Substitutions in a nanobody against a Dyella G39P-domain protein

The target was the replicative helicase inhibitor G39P N-terminal domain-containing protein from Dyella.

Target sequence: MPATRLEIELLLNNLDNAMPRLLNDNQGIEFWVEFLQRADAIKEQVTLDHYEWVSTRIDEIPMKYGMVPPSCWMSV

Starting nanobody, numbered sequentially along the chain: QVQLVESGGGLVQPGGSLRLSCAASGFTISEAFMGWYRQAPGKQRELVARFLSDRLTRYADSVKGRFTISGDNAKNTVYLQMNSLKPEDTAVYYCNALEFDPSRRQFGYTYWGQGTQVTVSS

In silico complex, binder last:
């Protein structure tokens, strides 16, 4: 069953809340490996009608920390 | 100076196999997202497979179970093993790299190879 909008919002909040730990525990490129694994797991639960806004929200999370996501990987 | 050199394309019968190689120079593949894209005539370029380390790999639905992306860090080369090929796999295949900049903790430059033709036909 695909996730509801409310369930997706909770998944996004959980990812956002994990950012300090991910940044502290993972240096360099390893941060992106960990972040993108979690982002992909969220996107797997998302129907086409939610995909665009969820992708935008996921991109905004690292940007709050001054980190630009690898957009060419995030768009697929 | 960065270069991506693809090889291994060719003509193959349906059900056959090919292995594409992308030899990289000017950066280390372990510090980049590496990928394979393809473009058939009259269609948009599409992701086939992408790879960052042995831990983050993604495939297009149309190739899952048939294609495998892998890397050899010692040779600085990325491979695409293509099995059970179908006529629908006919396309020009492009290697792509998104280089990581550790000093800025972000990805920067994108590089493309020249492409290698794969033709699946009787």
């Amino acid at each position: 069953m695909p996730a509801t909008r409310l369930e997706i919002e909770l998944l996004l909040n959980n990812l956002d809340n994990a950012m300090p730990r991910l940044l502290n525990d993972n240096q360099g490129i390893e941060f992106w490996v960990e972040f993108l694994q979690r982002a992909d797991a969220i996107k797997e639960q998302v129907t086409l009608d939610h995909y665009e806004w969820v992708s935008t929200r996921i991109d905004e999370i690292p940007m709050k920390y001054g980190m630009v996501p690898p957009s060419c990987w995030m768009s697929v | 100076q960065v270069q991506l050199v693809e090889s291994g394309g060719g003509l193959v019968q349906p059900g056959g196999s090919l292995r594409l190689s992308c030899a990289a120079s000017g950066f280390t593949i372990s510090e980049a997202f590496m990928g394979w894209y393809r473009q058939a005539p009259g269609k948009q370029r599409e992701l086939v497979a992408r790879f960052l380390s042995d831990r983050l790999t993604r495939y297009a639905d149309s190739v899952k179970g048939r294609f495998t992306i892998s890397g050899d860090n010692a040779k600085n080369t990325v491979y695409l093993q293509m099995n059970s090929l179908k006529p629908e796999d006919t396309a020009v295949y492009y290697c792509n790299a998104l280089e990581f900049d550790p000093s800025r903790r972000q990805f920067g430059y994108t590089y493309w190879g020249q492409g290698t033709q794969v033709t699946v036909s009787s």

Every structure and every effect on binding described here came from computation, not from experiment.

Round 1 made E31R+F51M+L56E in the nanobody, and the variant ranked lower than the starting template. It gave no reliable pose, so its contacts could not be read. E31 and F51 had been peripheral, whereas L56, in CDR2, had rested on the target's L36 and Q37. A glutamate there may have sat uncomfortably near the target's acidic D40, though no single substitution could be blamed.

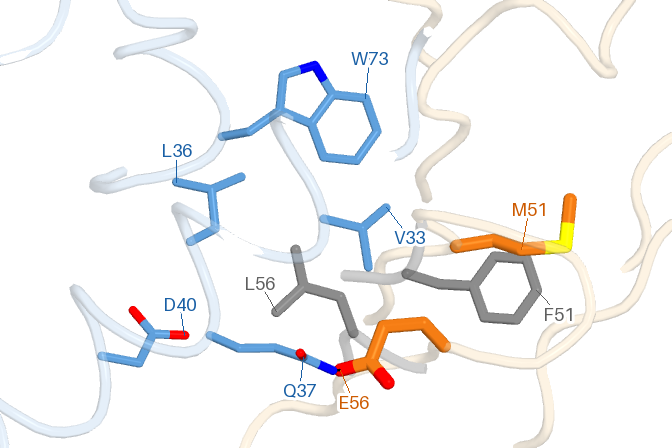
L56E and F51M near target L36, Q37, D40 and W73, with old side chains in gray, new ones in orange and target residues in blue. Only one of the repeated predictions is pictured each time, with dashes for its possible hydrogen bonds; the description keeps to bonds found in a majority of the models.

L98V+F107L, in round 2, also ranked lower and could not be placed with confidence. In the template's CDR3, L98 had covered target P70 and C72, and F107 had lain against I29, W32 and P70. Shrinking both side chains probably left this hydrophobic surface underfilled.

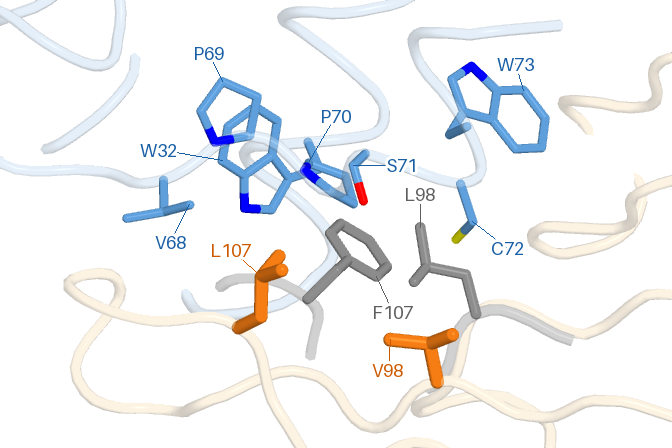
F107L and L98V beside target W32, P70, C72 and W73.

Round 3 tried F33L alone, which ranked higher and became the template. In CDR1, the phenylalanine had touched target L36, P70 and W73; the leucine gave up L36 and picked up C72. A smaller aliphatic side chain apparently fitted better here than a rigid ring. The binder's R105 also reached target L23, while its R55 lost a backbone hydrogen bond to Q37.

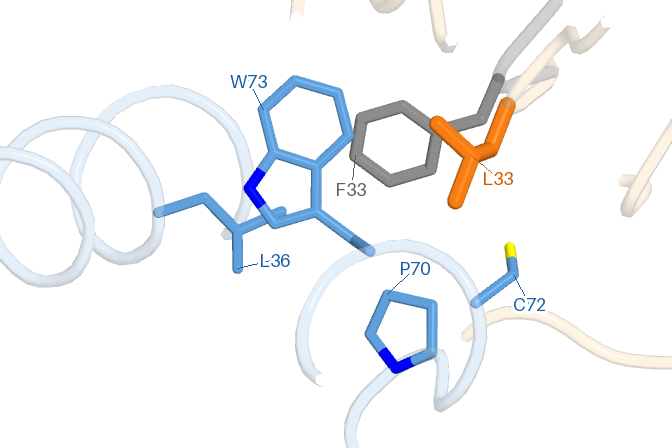
F33L among target L36, P70, C72 and W73.

In round 4, L52I+F107W was expected to help binding and was carried forward. Neither position changed partners: I52 stayed on target I29 and V33, and W107 on I29, W32 and P70. The larger indole may have covered that patch more fully, but its share could not be separated from the isoleucine's. Nearby, the binder's R50 left target C72 and W73 for a salt bridge with D40, and R55 recovered its bond to Q37.

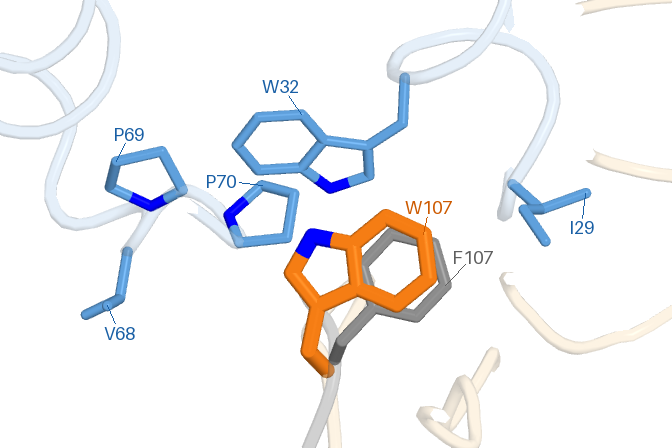
F107W against target I29, W32 and P70.

The lone substitution of round 5, F100L, ranked lower than the template. Leucine met the same target residues as the CDR3 phenylalanine had, G28, I29 and W32, and the binder's W107 even gained P69. The loss therefore seemed to lie in the quality of the packing, since a flat ring can cover an exposed glycine and a neighbouring tryptophan better than a branched chain can.

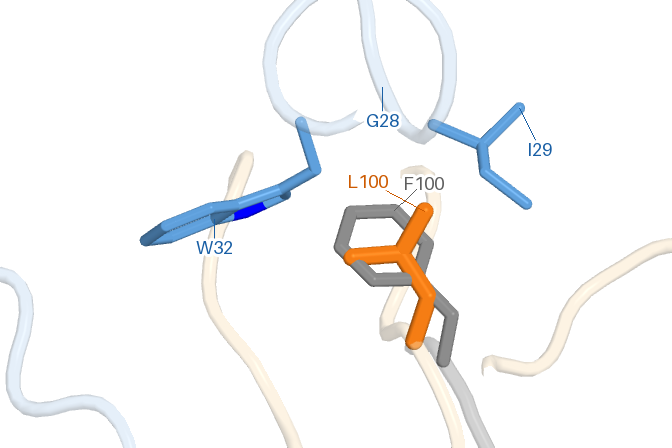
F100L next to target G28, I29 and W32.

Round 6 paired R50V+L98W and was predicted to hurt binding. Valine traded the salt bridge with target D40 for nonpolar contact with W73, while tryptophan at 98 kept P70 and moved from W73 to C72. The binder also lost its K64 salt bridge to target E44 and its R58 hydrogen bond to Y51, though it made new polar contacts with E34 and V68. The indole may have been too bulky, but the two effects were entangled.

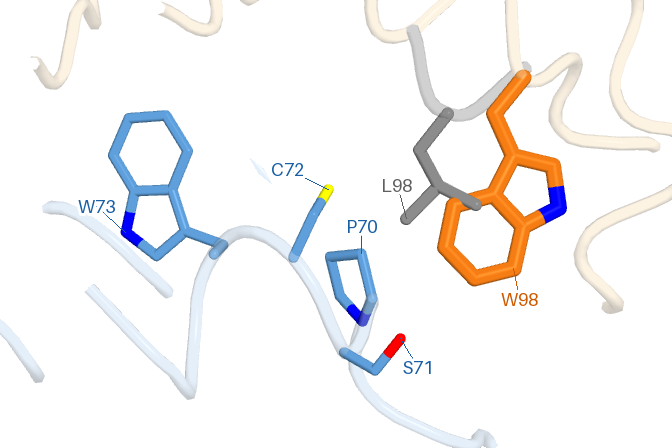
L98W beside target P70, S71, C72 and W73.

With F100T+Q106F, round 7 ranked far lower. The small threonine no longer reached target W32, and F106 exchanged the glutamine's hydrogen bond to the V68 backbone for contact with M67. The pose shifted, and the binder's W107 came away from I29. This agreed with a need for a ring at 100, although the lost hydrogen bond could also have mattered.

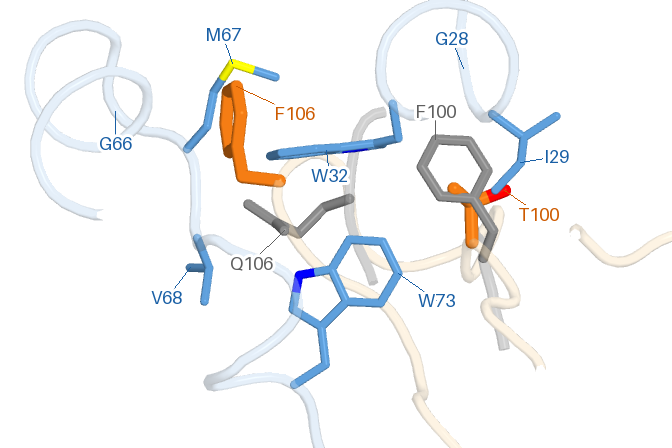
F100T and Q106F with target G28, I29, W32, M67 and V68.

R50H, in round 8, left the ranking about level, and the template was kept. Histidine gave up the salt bridge to target D40 and settled against C72 and W73, while the binder's L56 and R58 also engaged W73. That salt bridge thus looked replaceable, perhaps because the new contacts made up for it.

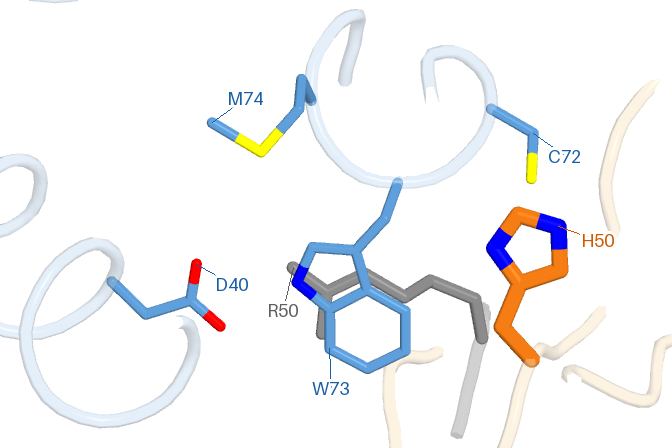
R50H near target D40, C72, W73 and M74.

Round 9 combined R105G+Q106E+W107F and ranked lower. R105 had hydrogen-bonded to target Q27 and the L23 backbone and lain along L23, G28 and M67, whereas glycine only grazed W32. E106 lost the bond to the V68 backbone, and F107 kept the tryptophan's partners with a smaller ring. The thinning of contacts along CDR3 as a whole was the likely cause.

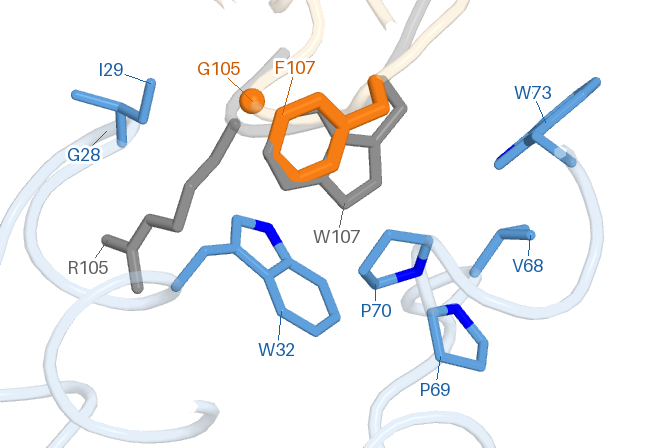
W107F and R105G near target G28, I29, W32 and P70.

Round 10 brought R50N+F100Y, which ranked higher and became the new template. Asparagine dropped the salt bridge with target D40 and lay against W73, and tyrosine kept an aromatic ring on G28, I29 and W32. The pose shifted, adding contacts from the binder's L33 to C72 and from its L56 to V33 and W73. This closer hydrophobic fit may have outweighed the polar bonds lost to target L23, E44 and Y51, but neither substitution was tested alone.

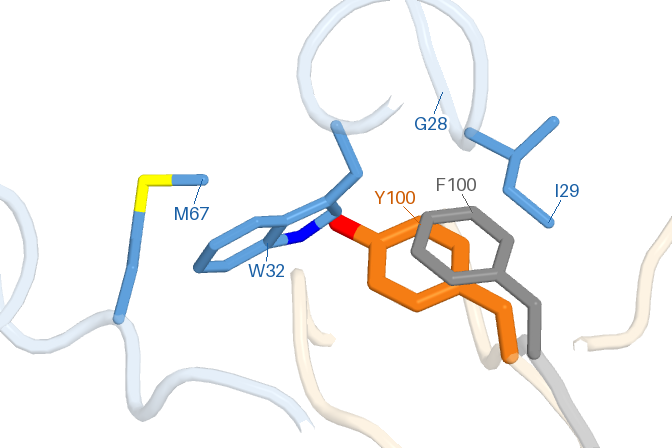
F100Y with target G28, I29, W32 and M67.

E31M+R55W+R105M ranked far lower in round 11, and no dependable pose emerged. E31 had only brushed target I29, and R105 had rested on M67, but R55 had formed a salt bridge with E30 while lying across V33. Tryptophan could not supply that charge pairing, a plausible cause among three simultaneous changes.

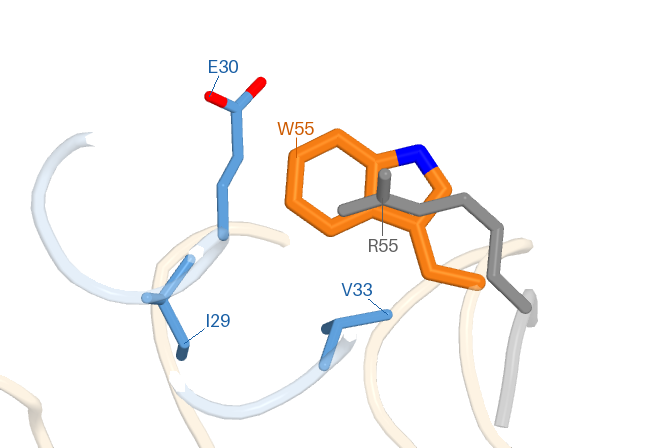
R55W beside target I29, E30 and V33.

Round 12, L33F+N50R+R58K, was expected to hurt binding greatly. The restored phenylalanine reached target I29 and L36 but left C72, and R50 hydrogen-bonded to the W73 backbone. R58 had made that bond while packing against W73 and V76; lysine did neither and paired with D40 instead. Round 3 had already counted against F33, and losing the arginine's contacts may have added to the cost.

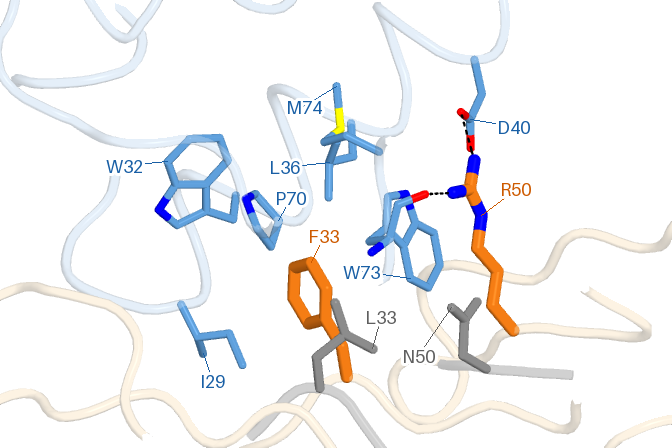
L33F and N50R near target I29, L36, D40, P70 and W73.

In round 13, L33I+L56H+P102D ranked higher and was adopted. Isoleucine kept the leucine's contacts with target P70, C72 and W73, and position 102 remained marginal, near G28. Histidine at 56 let go of V33 but retained L36, Q37 and W73 and added a hydrogen bond to D40, while the binder's I52 gained W32. A ring able both to pack and to donate a hydrogen bond seemed suited to this partly acidic site, though its contribution was not isolated.

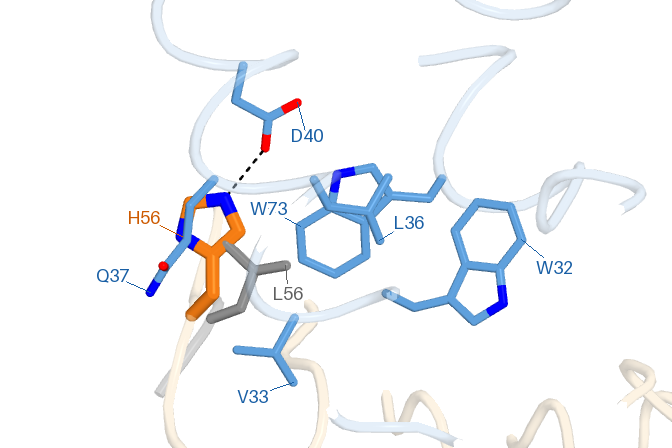
L56H among target V33, L36, Q37, D40 and W73.

Round 14 introduced E31N+D54E+T57Y, and this variant ranked higher and took over as template. N31 skimmed target I29 as the glutamate had, position 54 still had no lasting contact, and Y57 just reached W73. The binder's R55 regained its backbone hydrogen bond to Q37, but such small differences did not really explain the gain.

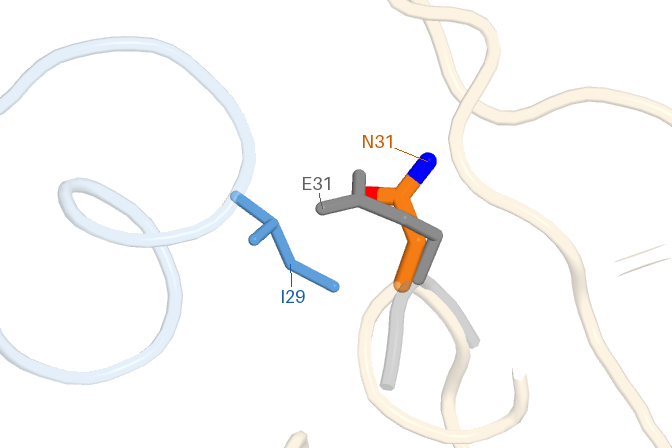
E31N beside target I29.

R58I+Y100L+W107L, in round 15, ranked far lower and yielded no trustworthy pose. It removed the arginine that had paired with target D40, bonded to the W73 backbone and touched V76, along with both rings over I29 and W32. Leucine at 100 had already been unfavorable alone, and the other losses probably compounded it.

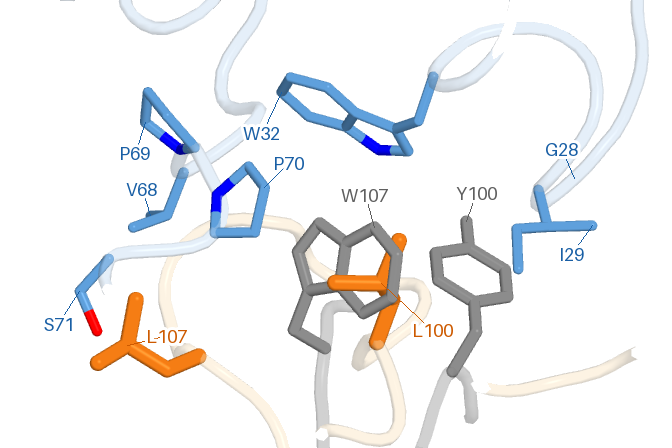
W107L and Y100L, with the variant laid onto the template's pose, near target G28, I29, W32 and P70.

Round 16 made A32L+I33L+L98M, which was predicted to hurt substantially. The binder's L32 was as peripheral as the alanine, and L33 kept the isoleucine's partners. M98 held target P70 but lost C72, and the R55 backbone bond to Q37 disappeared. These modest changes did not account for so large a drop, especially as L33 had served in earlier templates.

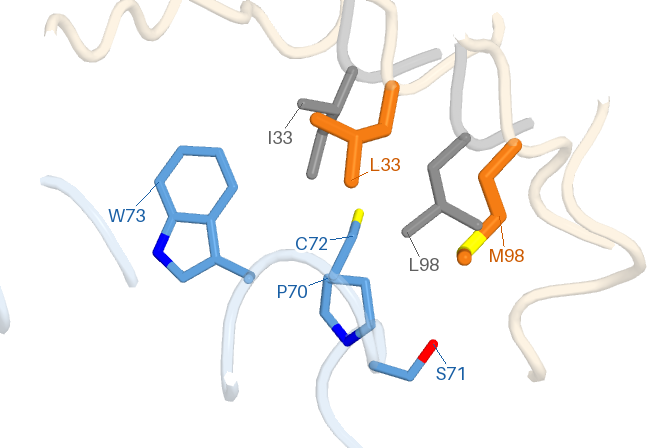
I33L and L98M beside target P70, S71, C72 and W73.

The best design was therefore the template from round 14, which ranked far higher than the start and had a confidently predicted interface. It carried E31N+F33I+R50N+L52I+D54E+L56H+T57Y+F100Y+P102D+F107W.

Final sequence: QVQLVESGGGLVQPGGSLRLSCAASGFTISNAIMGWYRQAPGKQRELVANFISERHYRYADSVKGRFTISGDNAKNTVYLQMNSLKPEDTAVYYCNALEYDDSRRQWGYTYWGQGTQVTVSS

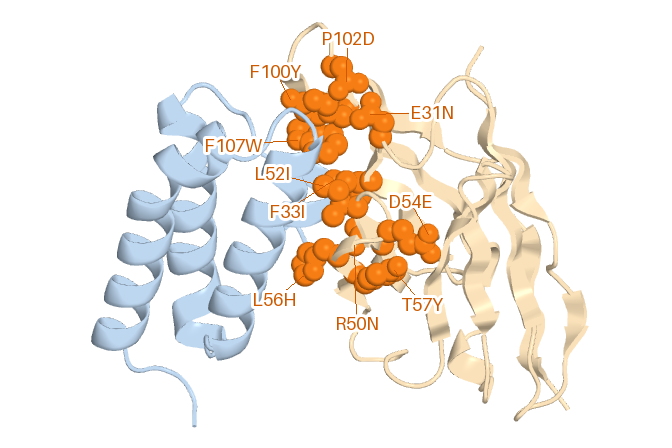
The final complex, with the target in pale blue, the nanobody in pale orange and side chains that differ from the start as orange spheres.

Taken together, the predictions favored a hydrophobic center with polar contacts along one edge. Over target G28, I29, W32 and P70 they preferred aromatic side chains, best represented by the binder's Y100 and W107, with I52 alongside on I29, W32 and V33. Against target P70, C72 and W73 they preferred medium aliphatic ones, isoleucine or leucine at binder position 33 and leucine at 98, while the framework's L47 covered V76. The acidic edge was met by the binder's R55 at target E30 and by its H56 and R58 at D40, with R58 also holding the W73 backbone. Binder position 50 did not need a charge, and asparagine or histidine could sit against target W73.

The clearest things to avoid, each shown by a single substitution, were phenylalanine at binder position 33 and leucine in place of the ring at 100. The predictions also disfavored variants that replaced L98, R55 or R58, shrank the side chain at 107, put an acid at 56, or altered R105 or Q106, although those changes were only ever tested in combination with others.